# Tuning a minibinder against a ribonuclease P protein

The target was the protein component of ribonuclease P from Cellvibrionales, and the starting design was a 90-residue minibinder.

Target sequence: MGGAILPDQRLRGHRRLHASDQFRQVFKNTEVRVAHPKYILLAKCNSVDYARLGIVVGKRHINKASARNVIKRLVRETFRKNIWSESFDVLFLVRSDLTGISKKELTELLEDGWKRLKNKCSKFGKVSG

Starting design: QNYLKDFDFEFLGDSEPLVKSREEAIEIYLIALKFMLEFAKEVEDEGALEAALFNAGDFYEALKKISEDEEDIREYEEILEEIREIVKSR

Every structure and effect described here was computed, and none has experimental confirmation.

The binder laid a short strand along the edge of the target's sheet, with D8 and E10 pairing backbone to backbone with target V57 and I55. Their side chains formed salt bridges with target K59, R68, K72 and R76. The binder's helix 1 ran across target S20, R24 and F27 toward I40, while helix 2 lay against target R60, H61 and R95.

Each variant was built from, and compared with, the best design so far, called the reference. Mutations always refer to binder residues.

## Helix 1 and the loop before it

The E24→K substitution in helix 1 was predicted to be neutral for affinity. The glutamate had hydrogen-bonded to target S20 and formed a salt bridge with R24, but also sat near the like charge of D21. Lysine only grazed S20 and D21, so lost attraction and relieved repulsion may have cancelled. The reference stayed.

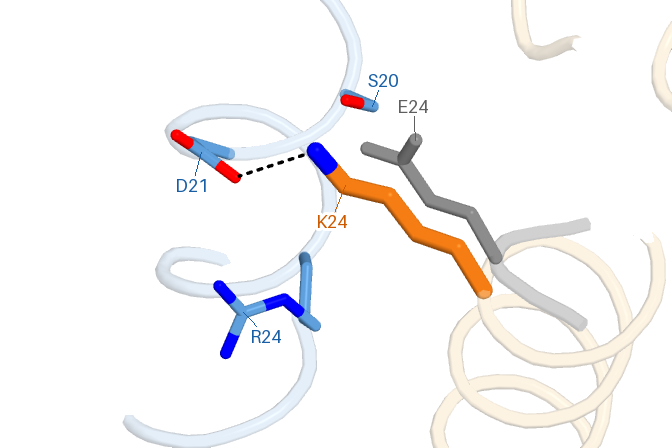
E24→K beside target S20, D21 and R24, with the old side chain gray, the new one orange and target residues blue. Dashes in these pictures mark polar contacts in a single prediction; the text follows the consensus of the predictions, so the two can differ.

K20→S, in the loop before helix 1, pushed predicted binding upward and became the reference. Neither lysine nor serine made a lasting contact with the target. Elsewhere, binder A51 and D58 lost contacts with target R95 and H61, so the contacts did not explain the gain.

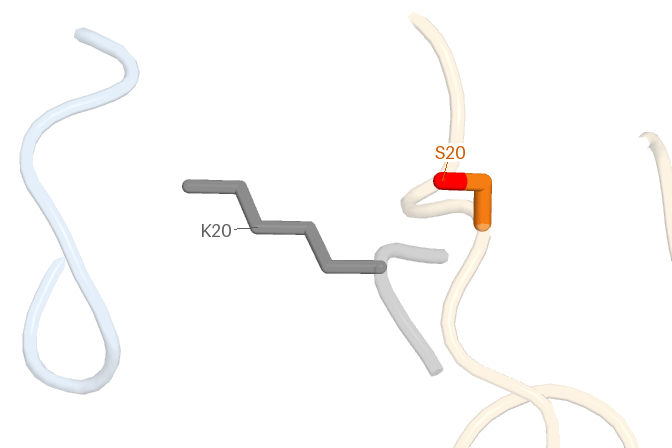
K20→S, with no target residue near enough to draw.

The variant combining F11→Y, L12→G and F39→L was predicted to be beneficial, and all three mutations were carried forward. In the loop, Y11 kept only target F23 of the phenylalanine's partners. L12 had packed against target L53 and R76 and paired with the L53 backbone, whereas G12 paired with target L17. Glycine's flexibility may have allowed this rearrangement, in which binder E10 also traded a salt bridge with target K72 for one with R16. In helix 1, L39 kept target R33 and I40 but released A35. No single mutation could be credited.

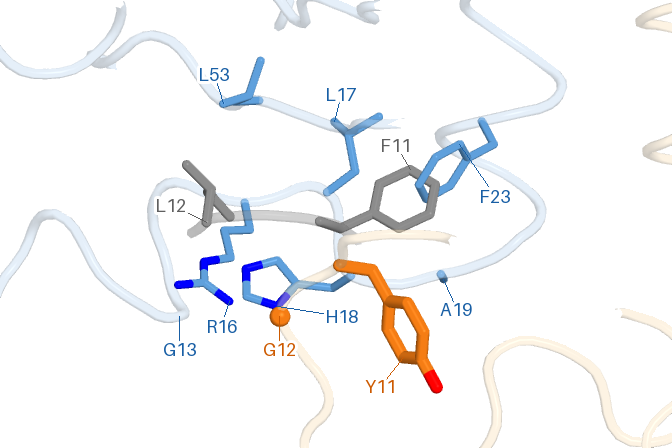
F11→Y and L12→G near target R16, L17, A19, F23 and L53.

For L18→Y, the prediction was weaker binding than the reference, and the mutation was dropped. This loop leucine had rested on target A19, S20 and F23, while tyrosine found no stable partner. The larger, more polar ring may have been hard to accommodate there.

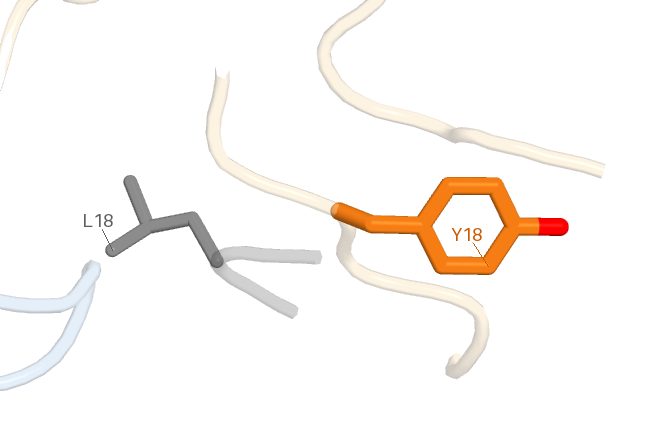
L18→Y, with the old binder laid onto the new pose and no target residue near enough to draw.

## The edge strand and the helical face

Between the reference and a variant carrying D6→E, E27→I and E50→K, the better predicted binder was the reference, by far. The variant could not be placed on the target with confidence, so its contacts were unknown. Binder D6 had paired with the backbone of target K59, E27 had grazed target R24, and E50 in helix 2 had formed a salt bridge with target R95. Reversing that charge was a plausible cause, though it was not tested alone.

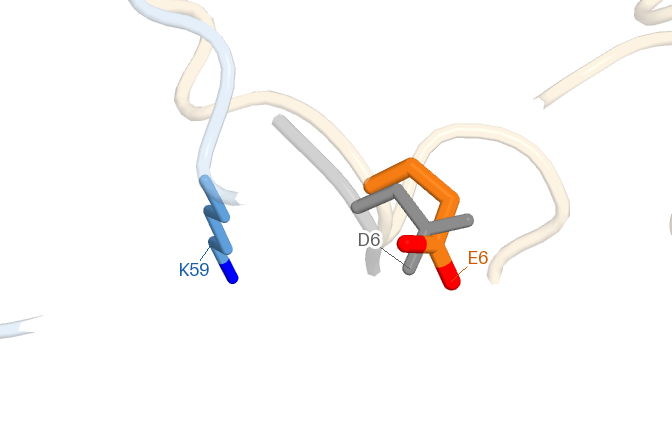
D6→E beside target K59.

With F35→W engineered into helix 1, the binder was expected to be a looser partner, so phenylalanine stayed. F35 had nestled among target F27, T30, R33 and L42. Tryptophan kept T30 and R33 but lost both hydrophobic partners, suggesting that its double ring was too large to settle into the same space.

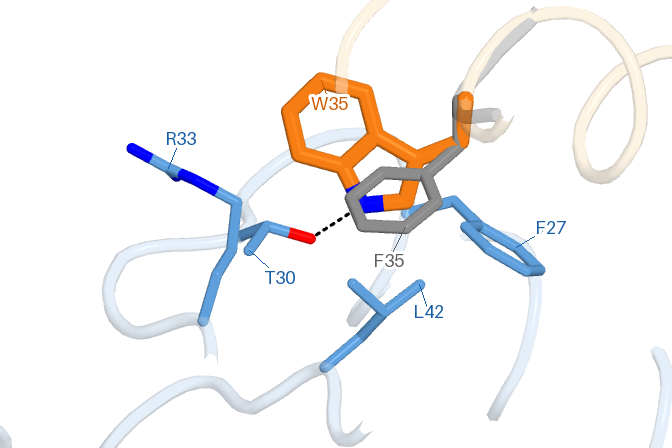
F35→W among target F27, T30, R33 and L42.

Together, the D8→N, F9→Y and M36→R substitutions sharply reduced predicted affinity and were discarded. No reliable binding mode emerged. On the binder's strand, D8 had formed salt bridges with target K59, R68 and K72, and F9 had packed against target F23 and V56. In helix 1, M36 had touched target I40. The variant removed a well-paired charge and put polar groups at two hydrophobic contacts, any of which could have been costly.

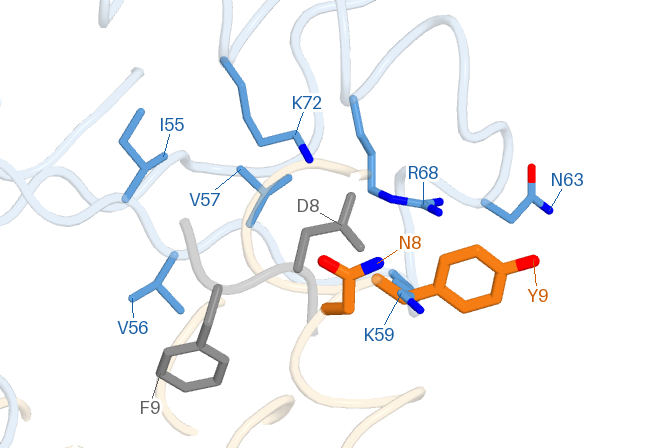
D8→N and F9→Y laid onto the earlier design's pose, near target V56, V57, K59, R68 and K72.

L18→V with I31→A moved predicted binding upward, and the pair entered the reference. V18 gave up the leucine's contacts with target A19, S20 and F23, and A31 only brushed target R24, F27 and K28, where isoleucine had packed. Meanwhile, binder Y11 reached target A19 and F35 reached I40. Smaller side chains may have let the binder settle differently, although neither mutation was isolated. Since valine lost the same contacts as tyrosine had, that loss alone probably did not explain the L18→Y result.

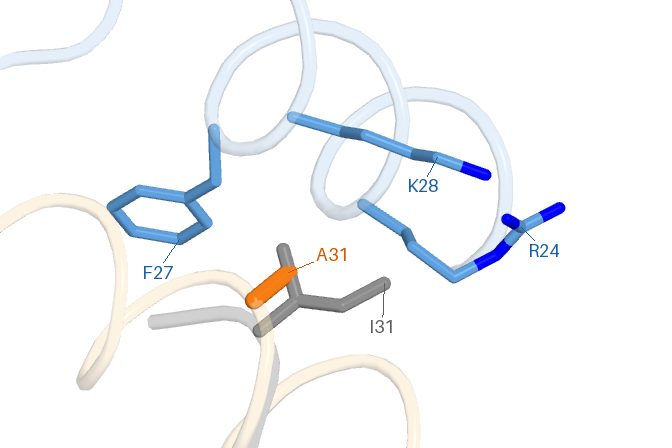
I31→A facing target R24, F27 and K28.

The I28→L variant was predicted to be inconsequential and was not kept. In helix 1, isoleucine had touched target S20, whereas leucine reached F23, R24 and F27, and binder Y11 lost target A19. A broader hydrophobic contact did not by itself improve the prediction.

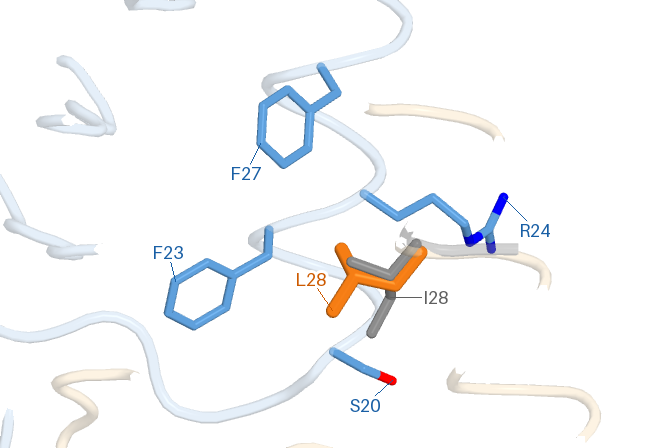
I28→L near target S20, F23, R24 and F27.

For F7→L, F9→T and E24→F, predicted binding was greatly weakened, and the reference stood. The variant's position on the target was too uncertain to interpret. Binder F7 had covered target V56, V57 and G58, F9 had covered F23 and V56, and E24 had hydrogen-bonded to S20. Removing both rings probably stripped much of the strand's hydrophobic support, though E24→F may have contributed.

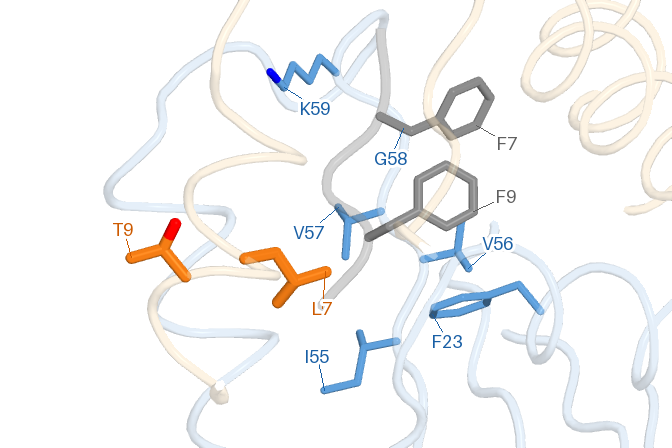
F7→L and F9→T laid onto the earlier design's pose, near target F23, V56, V57 and G58.

Of the reference and a variant with A31→M, E50→K and F59→Y, the reference was the far better predicted binder and was retained. M31 packed against target R24 and K28, which alanine had only brushed. In helix 2, however, K50 lost the salt bridge to target R95, and Y59 lost the phenylalanine's packing against target L93. Both variants containing E50→K had fared badly, consistent with repulsion from R95, but each carried other mutations.

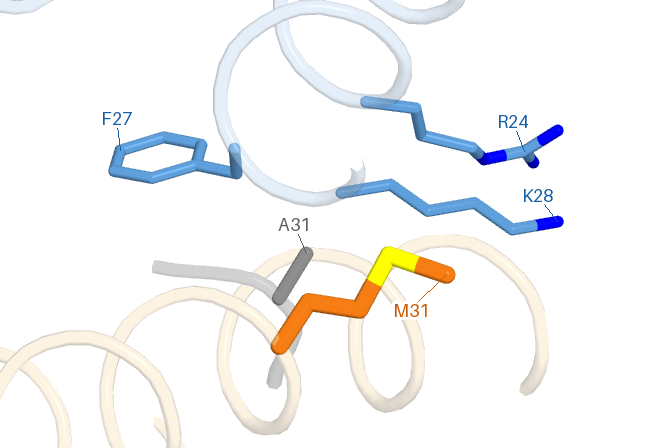
A31→M facing target R24, F27 and K28.

Engineering in F7→L, Y11→L and E42→I gave a much looser predicted partner, which was set aside. L7 only skimmed the target V56 to G58 stretch that phenylalanine had covered. L11 kept target A19 and F23 and added Q22, while I42 in helix 1 still touched target R33 but could form no salt bridge. Lost ring packing and lost charge pairing were both plausible causes.

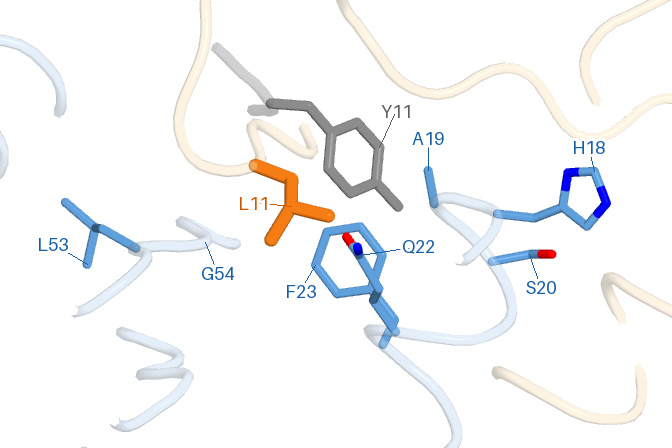
Y11→L near target A19, Q22 and F23.

## The two helices and their neighbouring loops

The I28→L, E38→N and N55→L substitutions together enhanced predicted affinity and became the reference. L28 again exchanged target S20 for F23, R24 and F27, and position 38 in helix 1 had no persistent contact before or after. In helix 2, N55 had only grazed the target, whereas L55 packed against its I40, L93 and R95. Because I28→L alone had been neutral, leucine filling this largely hydrophobic site was the likeliest explanation, though N55→L was not isolated.

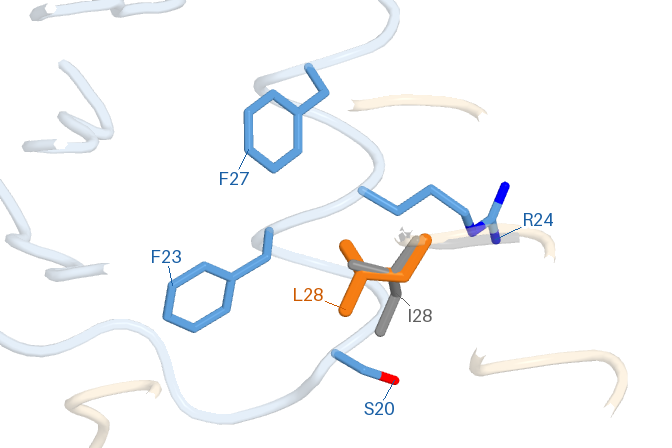
I28→L beside target S20, F23, R24 and F27.

The reversion S20→K moved predicted binding essentially nowhere, so serine stayed. Neither residue held a contact with the target, although binder F59 lost its packing against target L93. The earlier benefit of serine was therefore either dependent on context or less certain than it had looked.

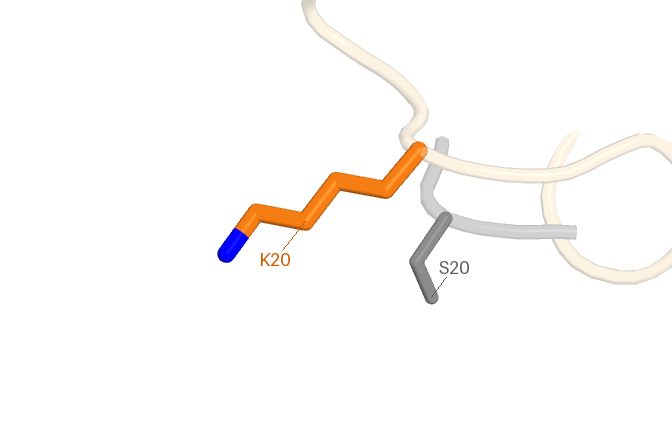
S20→K, with no target residue within drawing range.

The A51→D variant was predicted to be strongly detrimental and was rejected. This helix 2 alanine had fitted against target P37 and R95. Aspartate still touched R95 but formed no salt bridge and lost P37. Binder L39 also lost target A35, and binder A48 lost A35 and H36. A larger, charged side chain apparently disturbed the close fit of both helices.

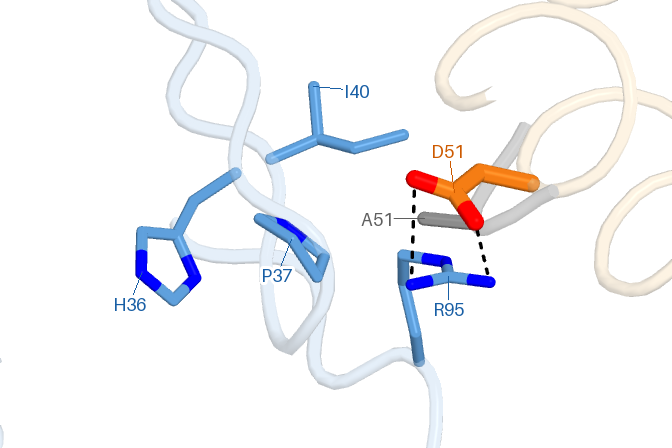
A51→D among target H36, P37, I40 and R95.

For L30→A, A51→D and D58→S, predicted binding was again far weaker, and none was kept. Position 30 in helix 1 made no lasting target contact either way, and D51 again lost target P37. In helix 2, S58 replaced a salt bridge to target R60 with a hydrogen bond and packing. A51→D alone had caused a large drop, so little could be concluded about the other two.

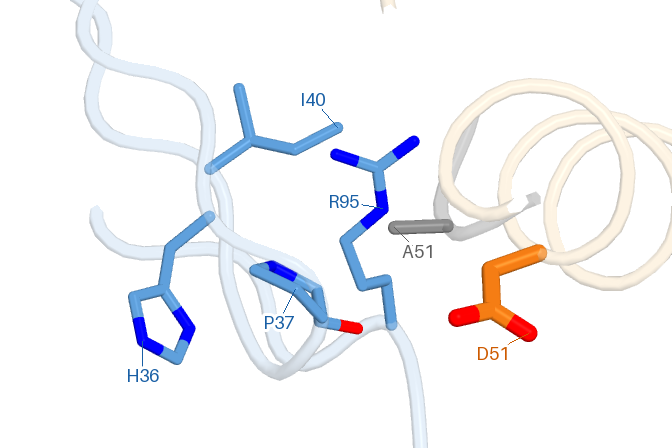
A51→D near target H36, P37, I40 and R95.

Between the reference and a variant with Y11→F, V43→D and A51→E, the prediction favored the reference, which stayed. F11 added target H18, A19 and S20 to its contact with F23, and loop position 43 remained marginal near target A35. E51 scarcely reached target P37 and R95, and binder L39 and A48 lost the same contacts as with A51→D. That repetition pointed to position 51, without proving it.

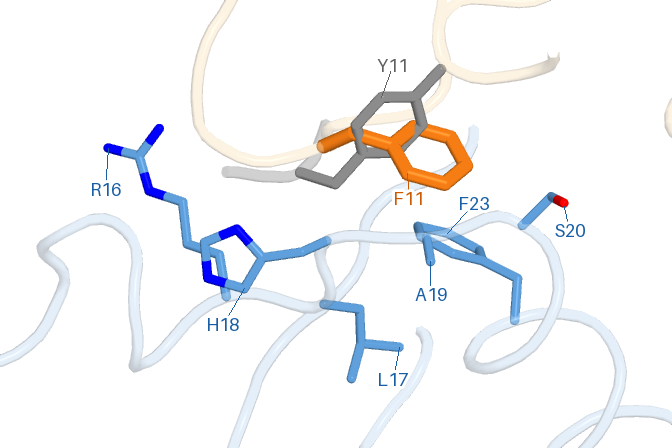
Y11→F near target H18, A19, S20 and F23.

With D69→S engineered in, the binder was expected to be an essentially unchanged partner, and the mutation was not adopted. Neither side chain at this loop position engaged the target, consistent with the neutral result, although binder F35 lost its contact with target R33.

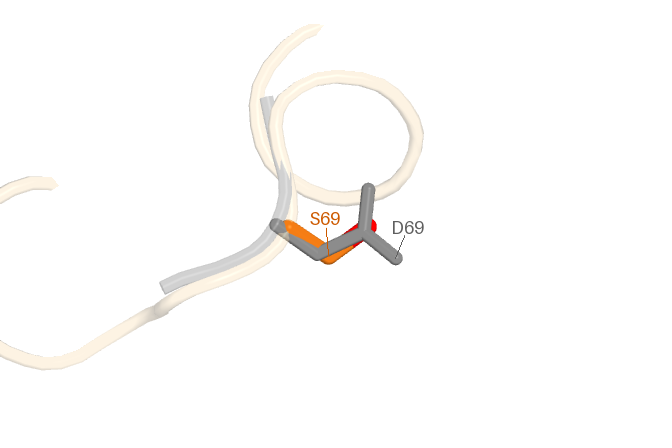
D69→S, with no target residue close enough to show.

## What the target wants from a binder

The best design carried F11→Y, L12→G, L18→V, K20→S, I28→L, I31→A, E38→N, F39→L and N55→L. It was predicted to bind far better than the starting design, with a confidently modelled interface.

Final design: QNYLKDFDFEYGGDSEPVVSSREEAIELYLAALKFMLNLAKEVEDEGALEAALFLAGDFYEALKKISEDEEDIREYEEILEEIREIVKSR

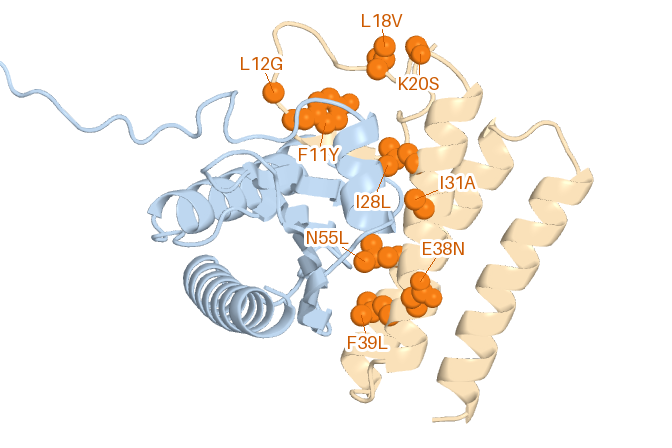
The final complex, with the target pale blue, the binder pale orange and side chains that differ from the start as orange spheres.

The predictions favored a binder strand paired with target I55 and V57, carrying both aromatic and acidic side chains. Binder F7 and F9 covered the surface around target V56 and F23, while D8 and E10 met target R16, K59, R68, K72 and R76. Every variant that altered F7, D8 or F9 fared far worse, though always with several mutations at once.

On the helices, the predictions favored hydrophobic side chains of the right size: phenylalanine at 35 against target F27 and L42, alanine at 51 against target P37 and R95, and probably leucine at 55 against target I40 and L93. Acidic binder residues at 42 and 58 paired with target R33 and R60. Smaller residues at 12, 18, 31 and 39 were favored as parts of combinations.

The changes to avoid, as the predictions had it, were tyrosine at 18, tryptophan at 35, an acidic residue at 51 and, less certainly, lysine at 50. Even on this basic target, added negative charge was unfavorable where the fit appeared to call for a small side chain.